# Shaping a nanobody against MutT

The target is the 8-oxo-dGTP pyrophosphatase MutT, a NUDIX family enzyme from Rhodobacterales.

Target sequence: MSLIKMKHPAFRLEGSRKRDVRTQFGALCFRVNEGRTQVLLITSRTSKRWIIPKGWPMARMTPAEAAATEAFEEGGVEGKTYNICLGLYSYTKLMGAREEDLPCAVSVFPVKVQKVHKDWPEAKERKRRWFTIKKAASLVREPELRKIIKNFDASLLKG

Starting nanobody: QVQLVESGGGLVQPGGSLRLSCAASGFTSRSYRTYAMGWFRQAPGQGLEAVAAISGRGGDTYYADSVKGRFTISRDNSKNTLYLQMNSLRAEDTAVYYCAAGRSDELSGSEYYDYWGQGTLVTVSS

Predicted structure:
């Protein structure tokens, strides 16, 4: 199946309504070592489960650029971004005592990691670790994210 | 990591003024000036309401309709401090006021803020 999707325009969050699904952008950060693809997972702040870096839309950034920014802020990695959406997954964001939890949809973009920082903005709040494709897919809880990770083929990306 | 501490709350009569401050600390590789900063409030028995917010580098501001013309948000990036000048206070402004910081350019939704202070109480009563 092709990993090459149509290019996404720069995203704007327009007119949020109560209980509407909120859009986020996530980074499937990967590296290739001796023919093996590994992906980076980080722990979520609240439930400490394994997730990919993700966050909100940012002005003057494409969705892929926003995902790459979260890869740095949350995971401490930088690299080549691809403006190709690998798919979407959903999750429920816990809002704590502030009331209702928030449904979110995450569009996923690949980031080929070229630099791993030892110190990064959320280093004291998050653990990070490299996993094989198979192991990473087993660790994430969202069914659609598992499929995105399982189907990821780095050899289909140019550059 | 990022910590926010509010101060300046207290008891004031209607028509009075207060100035809230929020001291931000714990920044590592991302400086204070890149964060959007906001003030939220929660009155007894009510939900959380966005009061005012100010973007990071872009300078955009948000004010709730109920506070426009009476409240002024400002920030001092050299001191990592956020301010809320509250004038012409009304009983309806009675609430716990929270400082918040986030990395989104969306200013008014609480979901866009990752770091929160513990709040400072403002009581407007004769």
């Amino acid at each position: 199946m092709s990993l090459i999707k149509m290019k996404h325009p720069a995203f704007r969050l327009e007119g949020s309504r109560k209980r509407d699904v909120r859009t986020q952008f996530g980074a499937l950060c990967f590296r290739v070592n001796e023919g093996r693809t590994q992906v980076l997972l980080i722990t979520s702040r609240t439930s400490k489960r394994w997730i990919i870096p993700k966050g909100w839309p940012m002005a003057r950034m494409t969705p892929a650029e926003a995902a790459a920014t979260e890869a740095f802020e949350e995971g401490g990695v930088e690299g080549k971004t691809y403006n190709i959406c690998l798919g979407l997954y959903s999750y429920t964001k816990l809002m704590g005592a502030r009331e209702e939890d928030l449904p979110c949809a995450v569009s996923v973009f690949p980031v080929k990691v070229q630099k791993v920082h030892k110190d990064w903005p959320e280093a004291k709040e998050r653990k990070r670790r490299w996993f094989t494709i198979k192991k990473a897919a087993s660790l994430v809880r969202e069914p659609e994210l598992r499929k995105i990770i399982k189907n990821f083929d780095a050899s289909l990306l140019k550059g | 990591q990022v910590q926010l501490v509010e101060s300046g709350g207290g008891l004031v009569q209607p028509g009075g003024s207060l100035r809230l401050s929020c001291a931000a600390s714990g920044f590592t590789s991302r400086s204070y000036r890149t964060y959007a900063m906001g003030w939220f409030r929660q009155a007894p028995g009510q939900g959380l309401e966005a009061v005012a917010a100010i973007s990071g580098r872009g300078g955009d501001t948000y004010y709730a309709d109920s506070v426009k013309g009476r409240f002024t948000i400002s920030r001092d990036n050299s001191k990592n401090t956020l301010y809320l000048q509250m004038n012409s206070l009304r009983a309806e402004d009675t609430a716990v006021y929270y400082c918040a910081a986030g990395r989104s350019d969306e200013l008014s939704g609480s979901e866009y803020y990752d770091y929160w202070g513990q709040g400072t109480l403002v009581t407007v009563s004769s």

The target site combines an acidic patch (Glu70, Glu73, Glu122), a largely nonpolar loop (Trp56 to Ala59) and the basic Arg22 and Arg45. The nanobody initially reaches it mostly through its CDR3 loop.

All structures and outcomes here come from computation, not from experiment. Numbering runs sequentially along each chain, and residues are the binder's unless marked as the target's. Each variant is built on and compared with the reference, the best design so far.

## 1. D105Y and Y112L

Problem: In CDR3, Asp105 hydrogen-bonds to the backbone of target Ala59, and Tyr112 rests against target Trp56. Do D105Y and Y112L impair predicted binding?

Solution: Yes, predicted binding is impaired, and the starting design remains the reference. The variant cannot be placed reliably on the target, so contacts offer no explanation.

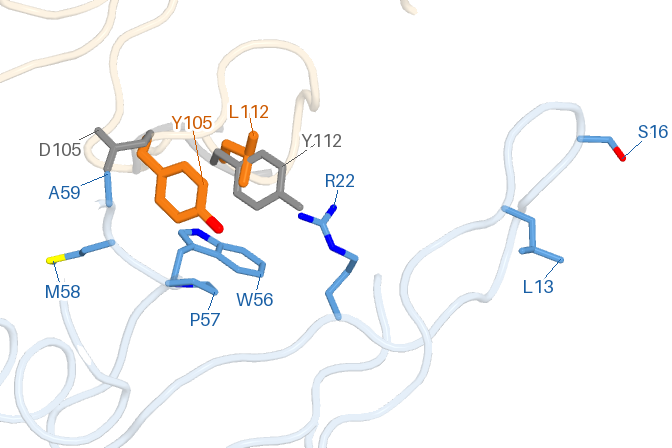
D105Y and Y112L appear with target Arg22 and Trp56 to Ala59, with old side chains gray, new ones orange and target residues blue. Dashes in these pictures mark polar contacts in a single prediction; a bond that most other predictions lack is treated as absent in the text.

## 2. T34R

Problem: Thr34, in CDR1, has no lasting contact with the target. For T34R, indicate the direction of any predicted change in binding.

Solution: Upward: predicted binding improves, and this becomes the reference. Arg34 forms a salt bridge with target Glu73, probably because its long, positive side chain spans a gap that threonine cannot.

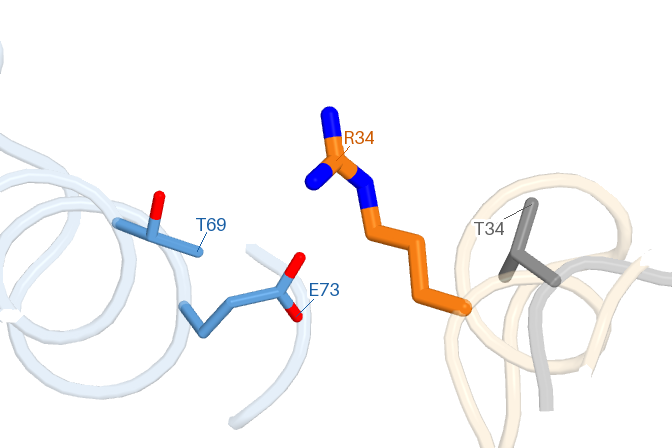
T34R is shown with target Thr69 and Glu73.

## 3. D105A and Y112F

Problem: Asp105 now lies against target Met58 and Ala59, and Tyr112 against target Trp56. Would D105A with Y112F hurt the binder's modelled grip?

Solution: No, the modelled grip improves, and both swaps are kept. Ala105 retains those contacts and adds a backbone-to-backbone hydrogen bond with target Pro57, while Phe112 stays on target Trp56. Shedding a charge and a hydroxyl may suit this nonpolar loop, though neither swap is tested alone.

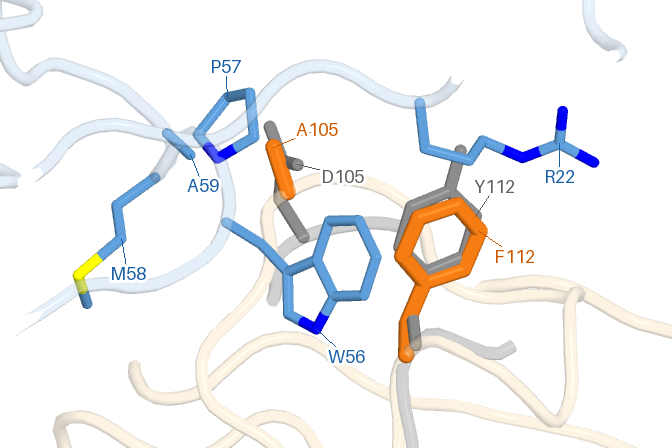
D105A and Y112F are shown with target Arg22 and Trp56 to Ala59.

## 4. T28I, R30N and R57S

Problem: In CDR1, Thr28 grazes target Pro121, and Arg30 grazes target Phe72 and Glu78. Arg57, in CDR2, has no regular partner. Can T28I, R30N and R57S together out-bind the reference in the model?

Solution: Yes, they are predicted to, and all three carry forward. Ile28 nestles against target Trp120 and Pro121, and Ser29 and Ser31 also meet that proline. Asn30 and Ser57 make no lasting contact. Added hydrophobic packing is a plausible reason, but the credit belongs to the set.

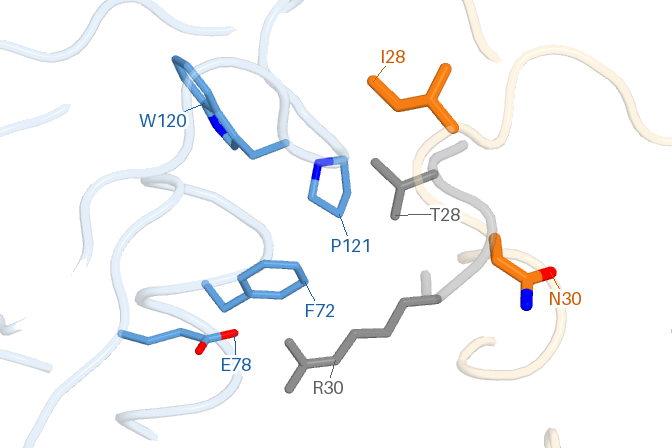
T28I and R30N are shown with target Phe72, Glu78, Trp120 and Pro121.

## 5. A105D and F112Y

Problem: Ala105 fits along target Pro57 to Ala59, and Phe112 touches target Trp56. If we introduce A105D and F112Y, does predicted binding go down?

Solution: Yes, predicted binding drops sharply, so the reference stands. Asp105 hydrogen-bonds to target Ala59 and Tyr112 to target Arg22, but the backbone bond to target Pro57 disappears, as does a salt bridge from Asp60 to target Arg60. The new bonds may not repay the cost of stripping water from polar groups.

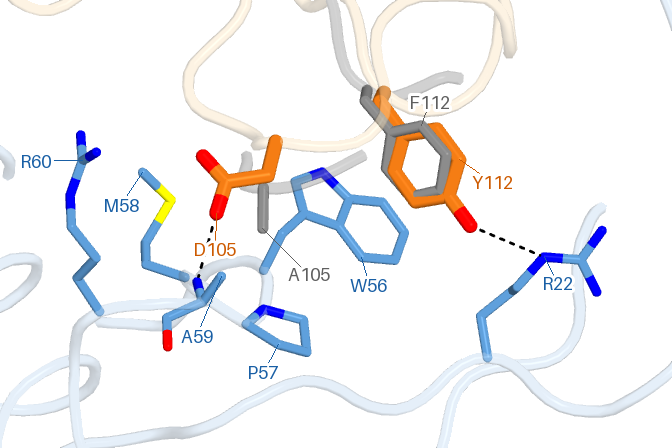
A105D and F112Y are shown with target Arg22 and Trp56 to Arg60.

## 6. S29Y

Problem: Ser29, in CDR1, leans on target Pro121. Does S29Y impair predicted binding?

Solution: No; predicted binding stays about the same, and the reference keeps serine. Tyr29 contacts target Phe72 and Asp119 to Pro121, hydrogen-bonding to the backbone of that aspartate. The contacts do not explain why this wider footprint brings no gain.

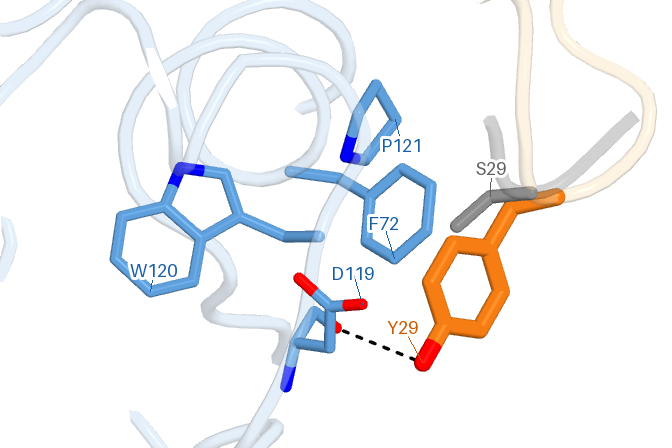
S29Y is shown with target Phe72, Asp119, Trp120 and Pro121.

## 7. A105L and D114S

Problem: Ala105 adjoins target Pro57 to Ala59, while Asp114, also in CDR3, forms a salt bridge with target Arg45. For A105L with D114S, indicate the direction of any predicted change in binding.

Solution: Downward: predicted binding deteriorates greatly, and neither swap is kept. Leu105 preserves the loop contacts, Ser114 offers target Arg45 only a backbone hydrogen bond, and the binder shifts position. Both added bulk and the lost charge pair could contribute.

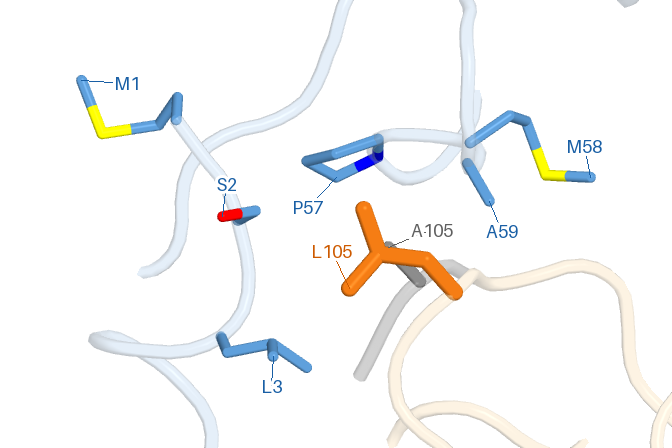
A105L is shown with target Met1 to Leu3 and Pro57 to Ala59.

## 8. A105F

Problem: Ala105 bonds to the backbone of target Pro57 and touches target Met58 and Ala59. Would A105F hurt the modelled grip?

Solution: Yes, the modelled grip weakens severely, so alanine stays. Phe105 keeps the backbone bond and adds packing against target Pro57, but the binder is displaced. This single swap suggests there is little room for a large side chain.

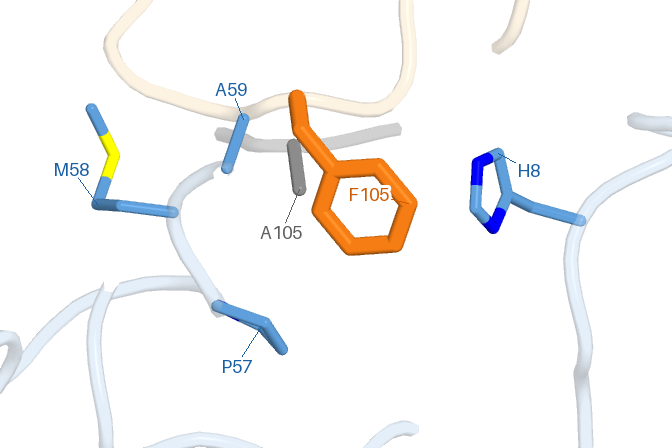
A105F is shown with target His8 and Pro57 to Ala59.

## 9. S31R

Problem: Ser31, in CDR1, sits against target Pro121. Can S31R out-bind the reference in the model?

Solution: No, it is predicted to fall short and is set aside. Arg31 touches target Phe72 and pairs with target Glu73, but the binder moves, and Arg34 and Asp60 lose their salt bridges. The new arginine seems to compete with Arg34 for the same partner.

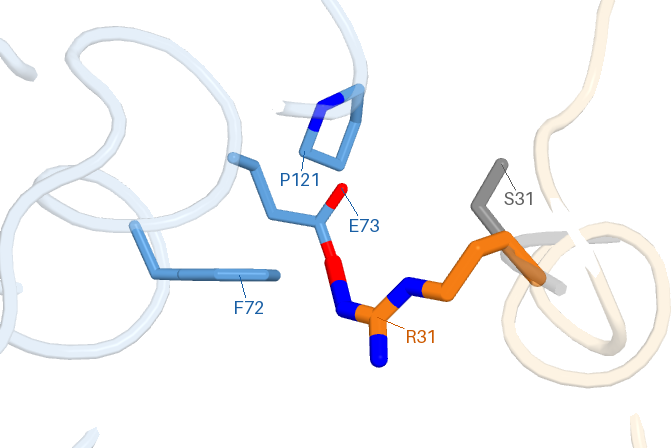
S31R is shown with target Phe72, Glu73 and Pro121.

## 10. I28T, R34S and A105D

Problem: Ile28 contacts target Trp120 and Pro121, Arg34 pairs with target Glu73, and Ala105 lines target Pro57 to Ala59. If we introduce I28T, R34S and A105D, does predicted binding go down?

Solution: Yes, predicted binding drops steeply, leaving the reference unchanged. No dependable arrangement of the complex emerges. Altering three contact points may simply remove too much, but no single swap can be blamed.

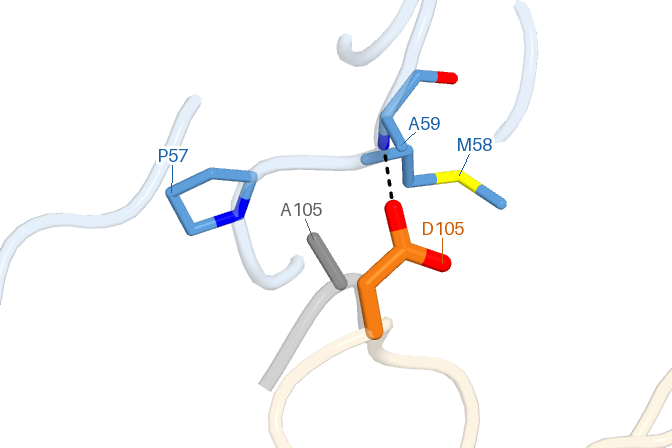
A105D is shown with target Pro57, Met58 and Ala59.

## 11. R103K, A105D and F112Y

Problem: Arg103, in CDR3, forms salt bridges with target Glu70, Glu73, Glu74 and Glu122 and touches target Met58. Ala105 and Phe112 cover target Trp56 to Ala59. Do R103K, A105D and F112Y impair predicted binding?

Solution: Yes, predicted binding is badly impaired, and the reference holds. Lys103 keeps the salt bridges but leaves target Met58. Asp105 and Tyr112 behave as in variant 5, and Arg34 and Asp60 lose their charge pairs. Since A105D with F112Y already fares very poorly, lysine's own effect is unclear.

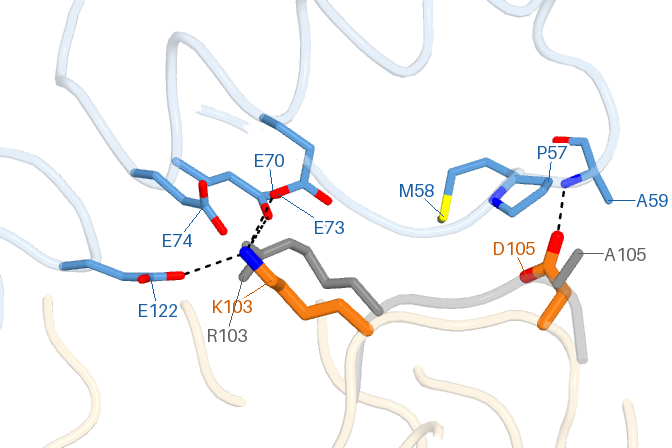
R103K and A105D are shown with target Pro57 to Ala59, Glu70, Glu73, Glu74 and Glu122.

## 12. S31P

Problem: Ser31 contacts target Pro121. For S31P, indicate the direction of any predicted change in binding.

Solution: Downward: predicted binding deteriorates greatly, so serine remains. The binder's placement is too uncertain to read contacts from. Proline restricts the backbone and lacks an amide hydrogen, so it may distort CDR1.

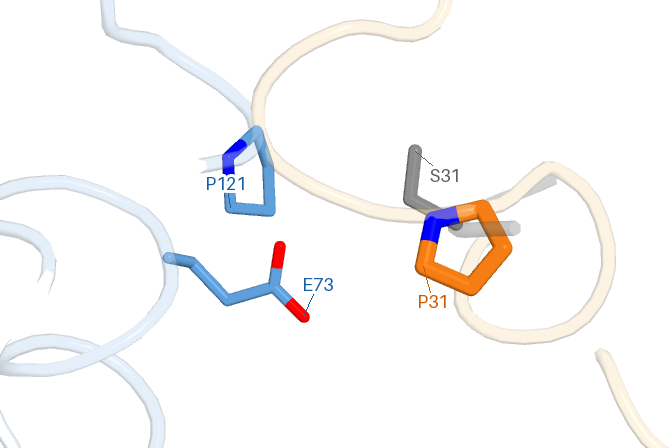
S31P is laid onto the reference's pose, with target Glu73 and Pro121.

## 13. R34Q

Problem: Arg34 forms a salt bridge with target Glu73. Would R34Q hurt the modelled grip?

Solution: Yes, it is expected to weaken binding, and arginine is retained. Gln34 only brushes target Met58 and Glu73. Glutamine is polar but neutral, which suggests, as variant 2 does, that positive charge matters here.

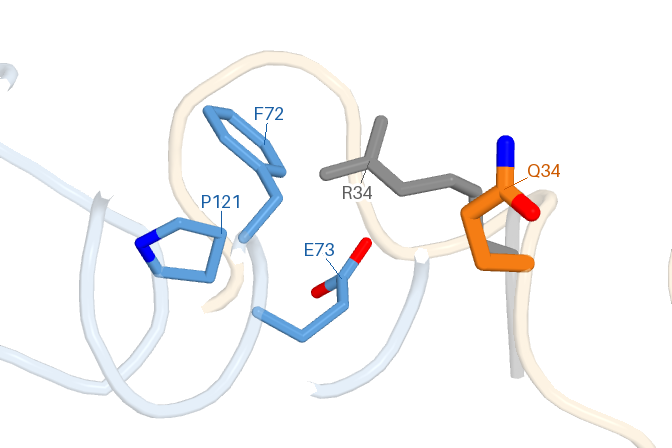
R34Q is shown with target Phe72, Glu73 and Pro121.

## 14. R34F and A105N

Problem: Arg34 pairs with target Glu73, and Ala105 borders target Pro57 to Ala59. Can R34F with A105N out-bind the reference in the model?

Solution: No, the pair is predicted to fall far short and is discarded. Phe34 merely skims target Met58 and Glu73, while Asn105 keeps the loop contacts in a shifted complex. The missing salt bridge and crowding at 105 may both play a part.

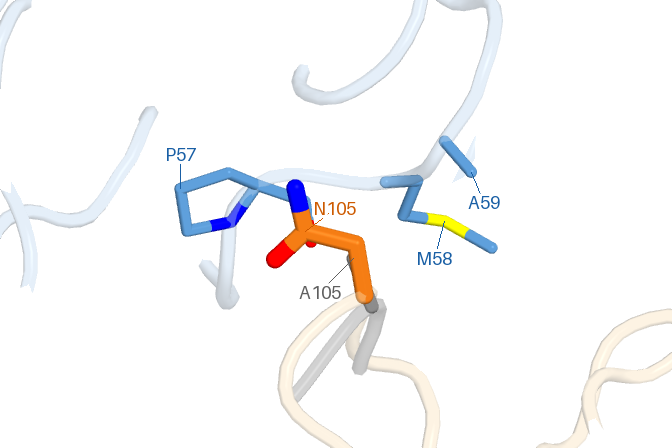
A105N is shown with target Pro57, Met58 and Ala59.

## 15. G59S, A105G and F112Y

Problem: Gly59, in CDR2, makes no consistent contact, whereas Ala105 and Phe112 meet target Trp56 to Ala59. If we introduce G59S, A105G and F112Y, does predicted binding go down?

Solution: Yes, predicted binding drops heavily, and none is adopted. Ser59 finds no partner, Tyr112 stays on target Trp56, and the binder shifts. Gly105 keeps the backbone bond but loses target Met58 and Ala59, hinting that alanine's methyl group matters, although the swaps cannot be separated.

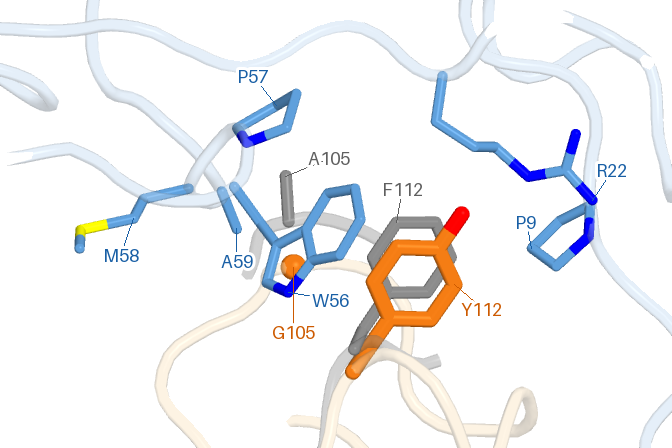
A105G and F112Y are shown with target Pro9, Arg22 and Trp56 to Ala59.

## What this target wants

The best design is variant 4, which carries T28I, R30N, T34R, R57S, D105A and Y112F and is predicted to bind far better than the start.

Final sequence: QVQLVESGGGLVQPGGSLRLSCAASGFISNSYRRYAMGWFRQAPGQGLEAVAAISGSGGDTYYADSVKGRFTISRDNSKNTLYLQMNSLRAEDTAVYYCAAGRSAELSGSEFYDYWGQGTLVTVSS

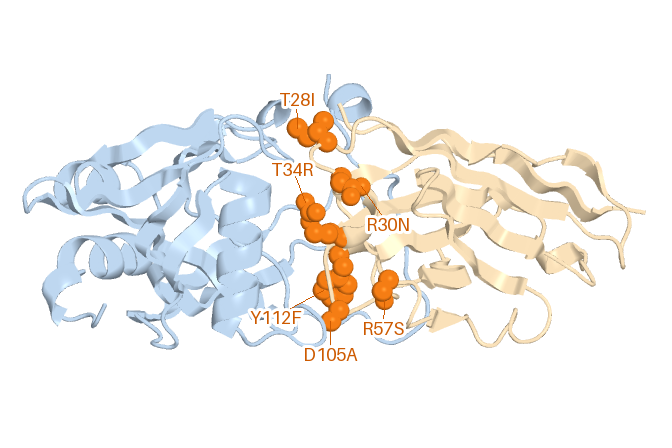
The final complex shows the target in pale blue and the binder in pale orange, with changed side chains as orange spheres.

The predictions favor positive side chains facing the target's acidic patch, with Arg103 among the glutamates and Arg34 on target Glu73. Acidic Asp60, Glu111 and Asp114 complement target Arg60, Arg22 and Arg45, respectively, and Tyr115 hydrogen-bonds to target Glu125.

Along the target's nonpolar loop, they favor small Ala105 and aromatic Phe112, with Ser104 also against target Trp56. Hydrophobic Ile28 and compact Ser31 meet target Pro121, while position 29 accepts serine or tyrosine. Support for Ile28 and Phe112 comes only from combined swaps.

The predictions argue against neutralizing position 34, placing arginine or proline at 31, or adding bulk at 105, where every variant that replaces alanine fares far worse. They favor side chains that fit the existing pose over ones that merely touch more of the target.